A tryptophan sits on a loop of the DUF192 domain-containing protein from Alphaproteobacteria, offering a broad aromatic face in a site rich in arginines. That site is the target of an 81-residue helical minibinder.

Target sequence: MNFYGLPTLLVILMLSGVPAAAQNDVRFERSSLEIETANGVHEFDVELAISSEQRARGLMFRHEMAPDAGMLFLYRSDRVLNMWMANTNLPLDMLFIEAGGRIIRIQENTIPLSRTTISSRKRARAVLELNAGTVRRLGIKPGDRVIHERLNK

Starting binder: SEEEDDLDEVRDMLKFVYAVVRKEEKKRKLAEKAIEVAQGDKKFRKKVLKLVRKYGMKSWEHLEKFIEKLAEELREYEREQ

Modelled complex:
Amino acid sequence: MNFYGLPTLLVILMLSGVPAAAQNDVRFERSSLEIETANGVHEFDVELAISSEQRARGLMFRHEMAPDAGMLFLYRSDRVLNMWMANTNLPLDMLFIEAGGRIIRIQENTIPLSRTTISSRKRARAVLELNAGTVRRLGIKPGDRVIHERLNK
Amino acid sequence: SEEEDDLDEVRDMLKFVYAVVRKEEKKRKLAEKAIEVAQGDKKFRKKVLKLVRKYGMKSWEHLEKFIEKLAEELREYEREQ
Repeated sequence: MNFYGLPTLLVILMLSGVPAAAQNDVRFERSSLEIETANGVHEFDVELAISSEQRARGLMFRHEMAPDAGMLFLYRSDRVLNMWMANTNLPLDMLFIEAGGRIIRIQENTIPLSRTTISSRKRARAVLELNAGTVRRLGIKPGDRVIHERLNK
Repeated sequence: SEEEDDLDEVRDMLKFVYAVVRKEEKKRKLAEKAIEVAQGDKKFRKKVLKLVRKYGMKSWEHLEKFIEKLAEELREYEREQ
């Protein structure tokens, strides 16, 4: 019998105490988007959260994100959106976006692991999450436009 | 379609419950079962949608109330089967 050839990687996952289904089982398509502001056009490399599984996971369990990275949450229809920082260690800026790409509300500097709900307050089609401080650094304001093929026609 | 949008809204909430109640196996199984039923049963889906809109993700207390009411709706559904 030759059980000594079994890969050690499987044992490591079992020792982490995290269920296998909860680890890196959710994958995200990468895409670029732009934000048009009074201070210029700024480009980001985003992950897309399109399915219910992707949107529920979001940026949970991440401990860092590249400065020009983010996550774009996309919904099938307009509705009041509610976001949480549950299981989310990254401090974020959250941009609520209506159909067509206009930013309608910004929550800067979310508190990691907070259980306080952050609402779009008005009907929105998308949420863009960026590293905390990005909105201030780039001068992004409500009324600015997010440009992405899944938002703009 | 309106049915796809309703299901999407219900699934978002139920998947969120599943993700945040990590140490609560009963609550995770409840969310999973509710997703299955909501995919195949329009009447149940509409009942859960009302709960989603009434309790929503307003606070942790509301999440707990949502889960309690969801359990009641699923038990009622199972009795009717």

All structures and binding effects here come from computation, not experiment. Each candidate makes one or two swaps in the template, meaning the best binder so far, and is compared with it.

## Positions 5 and 8

What does D5E/D8L do in helix 1? Predicted affinity falls sharply. In the template, D5 forms a salt bridge with target R76, while D8 pairs with target R55 and hydrogen-bonds to S52. Leucine can make neither of D8's bonds, a plausible cause, but the swaps come together and the candidate has no reliable pose.

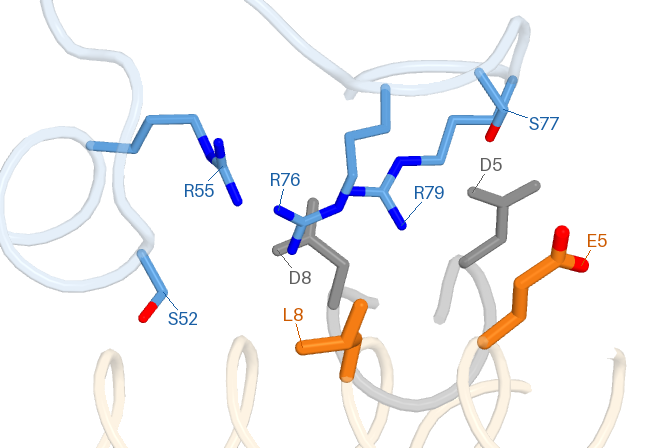
D5E/D8L, with old side chains in gray, new ones in orange, and target residues including S52, R55 and R76 in blue. In every panel, a dashed line is a polar contact in that particular model; some don't hold up in repeat predictions, and the text doesn't count them.

## Methionine at 58

How does the loop swap K58M fare? It scores below the template. K58 meets target T117 through a backbone hydrogen bond, which methionine could also make. The candidate cannot be placed confidently, so the drop goes unexplained.

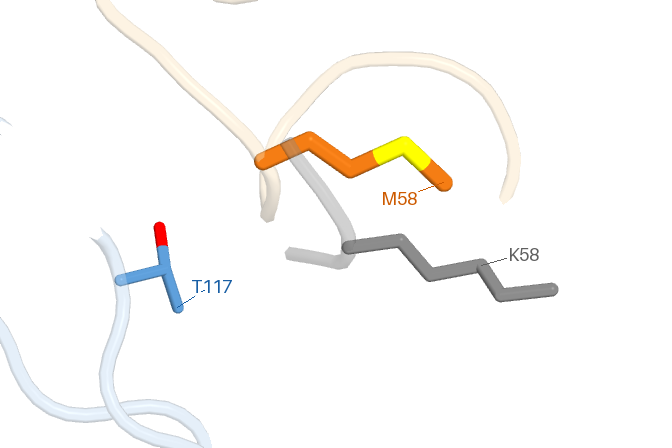
K58M beside target T117.

## Positions 12 and 16

What follows from D12F/F16G in helix 1? Predicted affinity decreases steeply, and the binding geometry becomes uncertain. D12 had paired with target R55 and R79 and hydrogen-bonded to S52, while F16 lay against target W84. Losing either the charge or the ring could be responsible.

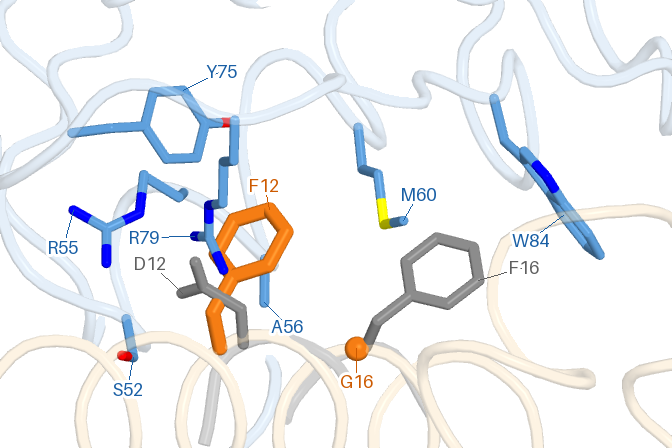
D12F/F16G laid onto the template's pose, near target R55, R79 and W84.

## Leucine at 20

Does V20L make a difference? The candidate ranks about level. This helix 1 position only grazes target A86 and N87 with either side chain, so valine stays.

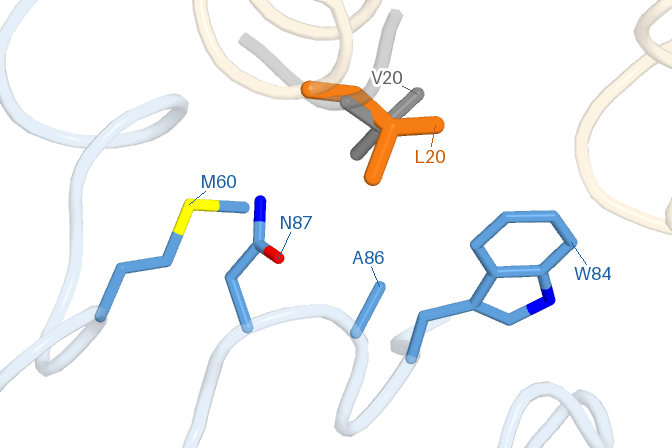
V20L near target M60, W84, A86 and N87.

## Phenylalanine at 15

What happens with K15F in helix 1? Predicted affinity rises greatly, and this becomes the template. Phenylalanine rests against target S52 and E53 as lysine did, although the salt bridges from binder K15 and R11 to E53 disappear. Binder D8 and D12 gain backbone hydrogen bonds to target S52, suggesting that the ring seats the helix better than a flexible, charged chain.

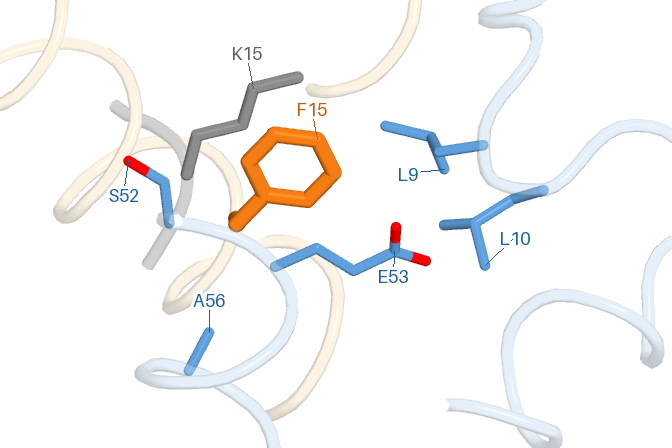
K15F beside target S52, E53 and A56.

## Tyrosine at 19

How does A19Y, one helical turn along, compare? It ranks higher and is carried forward. Alanine's packing was limited to target M60, whereas tyrosine also reaches A56, R57 and F61, keeping the backbone hydrogen bond to target N87. The added coverage probably outweighs the hydrogen bonds lost elsewhere.

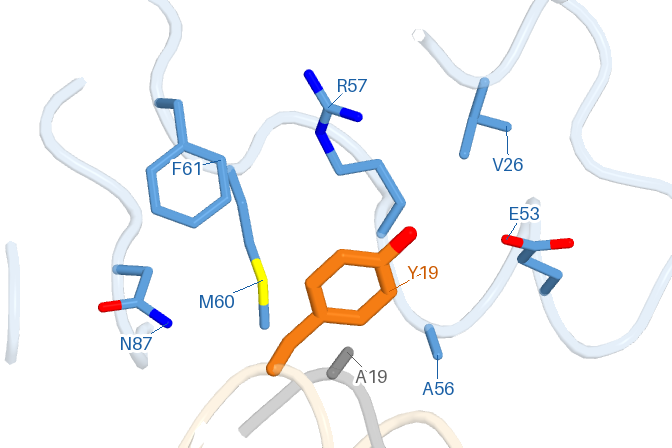
A19Y among target A56, R57, M60, F61 and N87.

## Phenylalanine at 19

What if Y19F removes the hydroxyl? Predicted affinity is essentially unchanged. The ring still covers target A56, R57 and M60, trading F61 for E53. The hydroxyl looks dispensable, though the template keeps tyrosine.

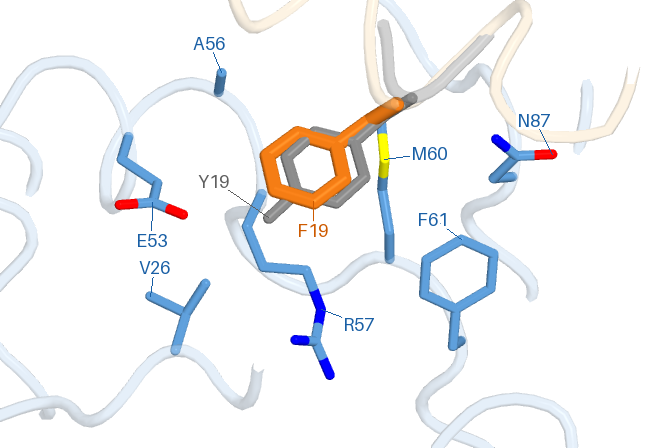
Y19F among target E53, A56, R57, M60 and F61.

## Positions 32 and 63

Where does E32D/L63Y land? The pair is expected to reduce affinity. On helix 2, the shorter aspartate loses E32's contact with target V18. On helix 4, tyrosine lies against target W84 as leucine did. Either lost reach or added bulk might account for the decline.

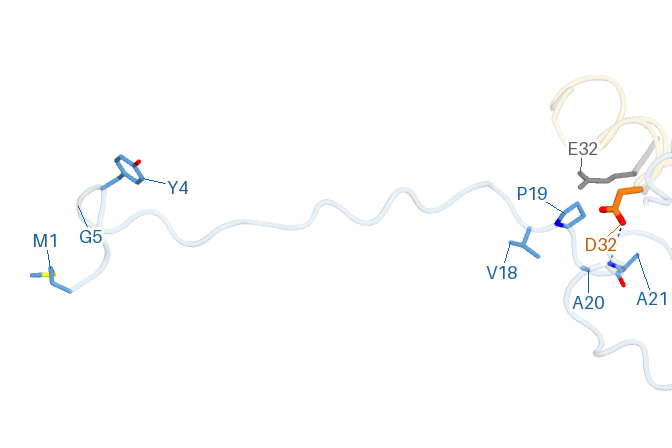
E32D near target V18, P19, A20 and A21.

## Histidine at 58

Does K58H shift the ranking? It stays about even, and lysine is retained. In this template, K58 only brushes target T117, and histidine likewise skims T117 and N82, apparently leaving little to gain or lose.

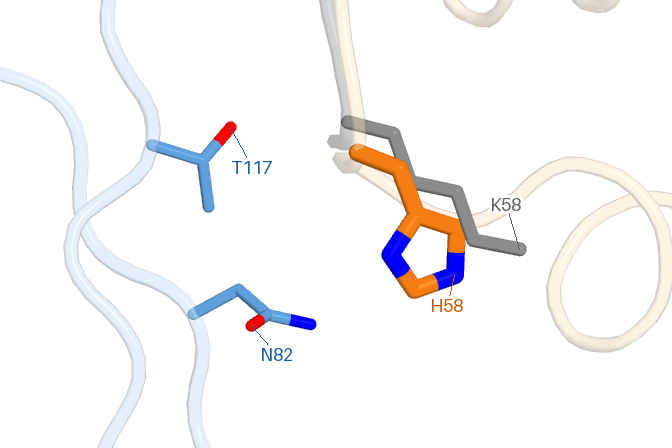
K58H near target N82 and T117.

## Positions 5 and 11

What comes of D5I/R11L in helix 1? Predicted affinity increases, and both swaps enter the template. Position 5 exchanges its salt bridge with target R76 for packing against S77, while position 11 remains at the fringe of target S52. Binder D8 also loses its bridge to target R55. The new packing may help, but neither swap is tested alone.

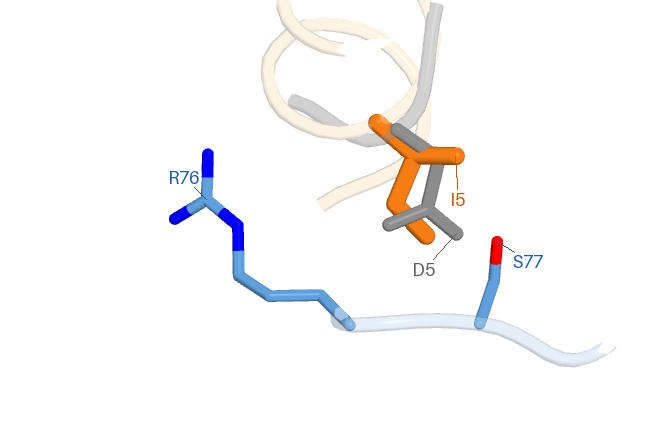
D5I beside target R76 and S77.

## Glutamine at 19

What is the effect of Y19Q? It scores on a par with the template, which keeps tyrosine. Glutamine still lies against target R57 and M60 and preserves the backbone bond to N87. Since tyrosine, phenylalanine and glutamine fare alike, reaching farther than alanine seems more important than aromaticity.

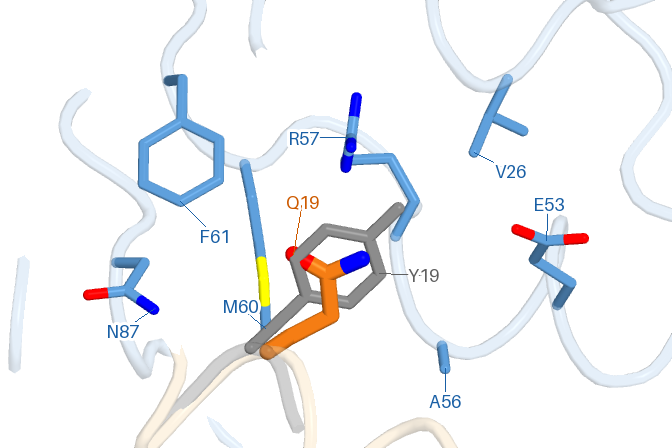
Y19Q among target R57, M60, F61 and N87.

## Serine at 12

How does D12S score? Far below the template. Aspartate bridges target R55 and R79 and hydrogen-bonds to S52, whereas serine manages only a hydrogen bond to R55. The binder shifts, and its I5 and D8 lose contacts too, suggesting that the carboxylate anchors this stretch of helix 1.

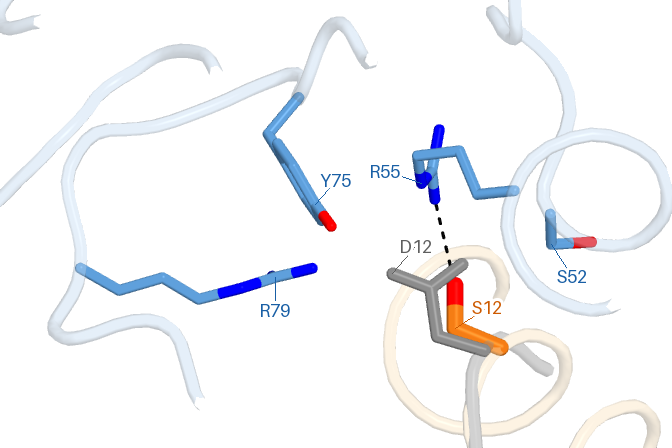
D12S among target S52, R55, Y75 and R79.

## Positions 11 and 12

What about L11P/D12E? Predicted affinity falls. Glutamate keeps the salt bridge to target R55 but loses the one to R79 and the hydrogen bond to S52. Proline gains contact with target S52, yet tends to disrupt helices, so either swap could be at fault.

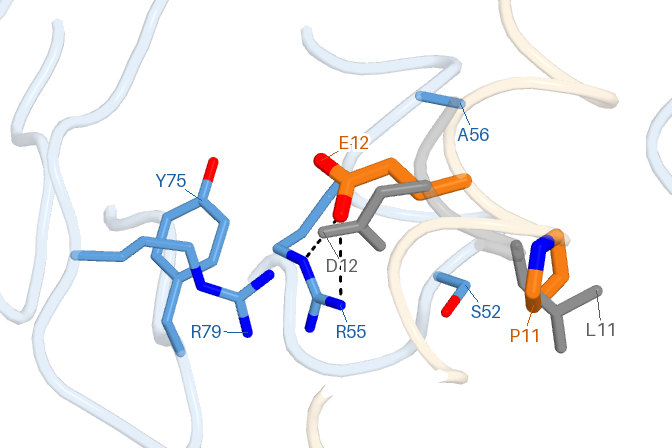
L11P/D12E near target S52, R55 and R79.

## Positions 60 and 63

How does helix 4 respond to W60D/L63F? Predicted affinity holds roughly steady, and the template stands. Binder position 60 gives up packing against target W84 and R115 for a salt bridge to R115, while F63 maintains contact with W84. These changes may offset each other.

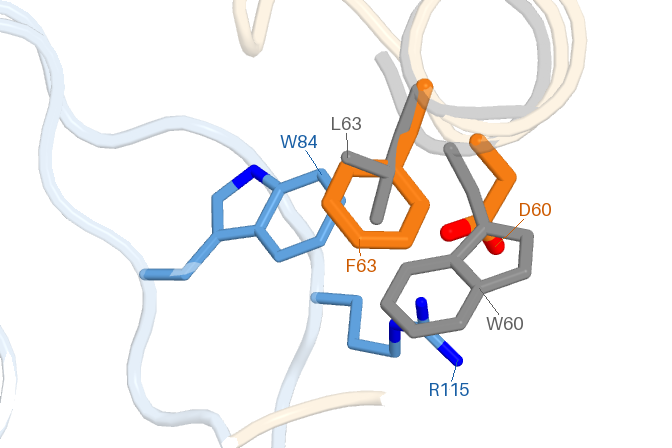
W60D/L63F beside target W84 and R115.

## Glutamate at 39

Does Q39E matter? The ranking hardly moves, so glutamine remains. Neither side chain at this helix 2 position makes lasting contact with the target, which likely explains why the added charge has so little effect.

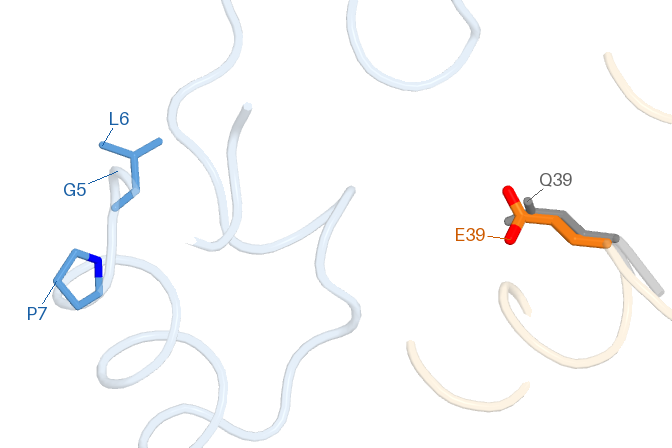
Q39E with target G5, L6 and P7.

## Glycine at 12

Where does D12G rank? Lower than the template. Glycine forfeits the salt bridges to target R55 and R79 and the hydrogen bond to S52. Binder D8 picks up a bridge to target R55, which may be why the loss is milder than with serine.

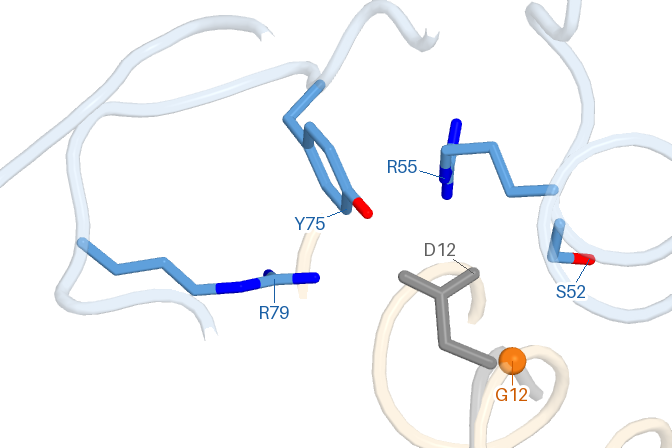
D12G among target S52, R55, Y75 and R79.

## What the target wants

The best design carries D5I/R11L/K15F/A19Y. It ranks far above the start and has a confidently predicted interface.

Its sequence: SEEEIDLDEVLDMLFFVYYVVRKEEKKRKLAEKAIEVAQGDKKFRKKVLKLVRKYGMKSWEHLEKFIEKLAEELREYEREQ

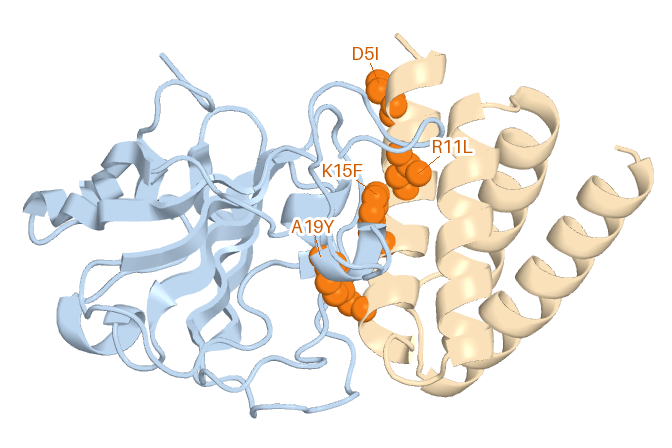
The whole final complex, with the target in pale blue, the binder in pale orange, and side chains that differ from the start as orange spheres.

The predictions favor an interface carried mainly by helix 1, with aspartate at binder position 12 engaging target S52, R55 and R79. Binder E4, D8 and E9 add negative charge opposite target R76 and R79. Farther along, they favor phenylalanine over lysine at 15, against target S52 and E53, and a side chain at 19 long enough to reach target R57 as well as M60. Hydrophobic residues at 5 and 11 are favored as a pair.

Around target W84, the modelled binder places the hydrophobic F16, M57, W60 and L63, although W60D/L63F is tolerated. Binder positions 20 and 39 accept the conservative swaps tried, and 58 accepts histidine.

Above all, the predictions argue against replacing D12, since every candidate that does so ranks lower. They also disfavor K58M and the pairs D5E/D8L and E32D/L63Y, while the helix-weakening L11P and F16G remain suspect without having been tested alone.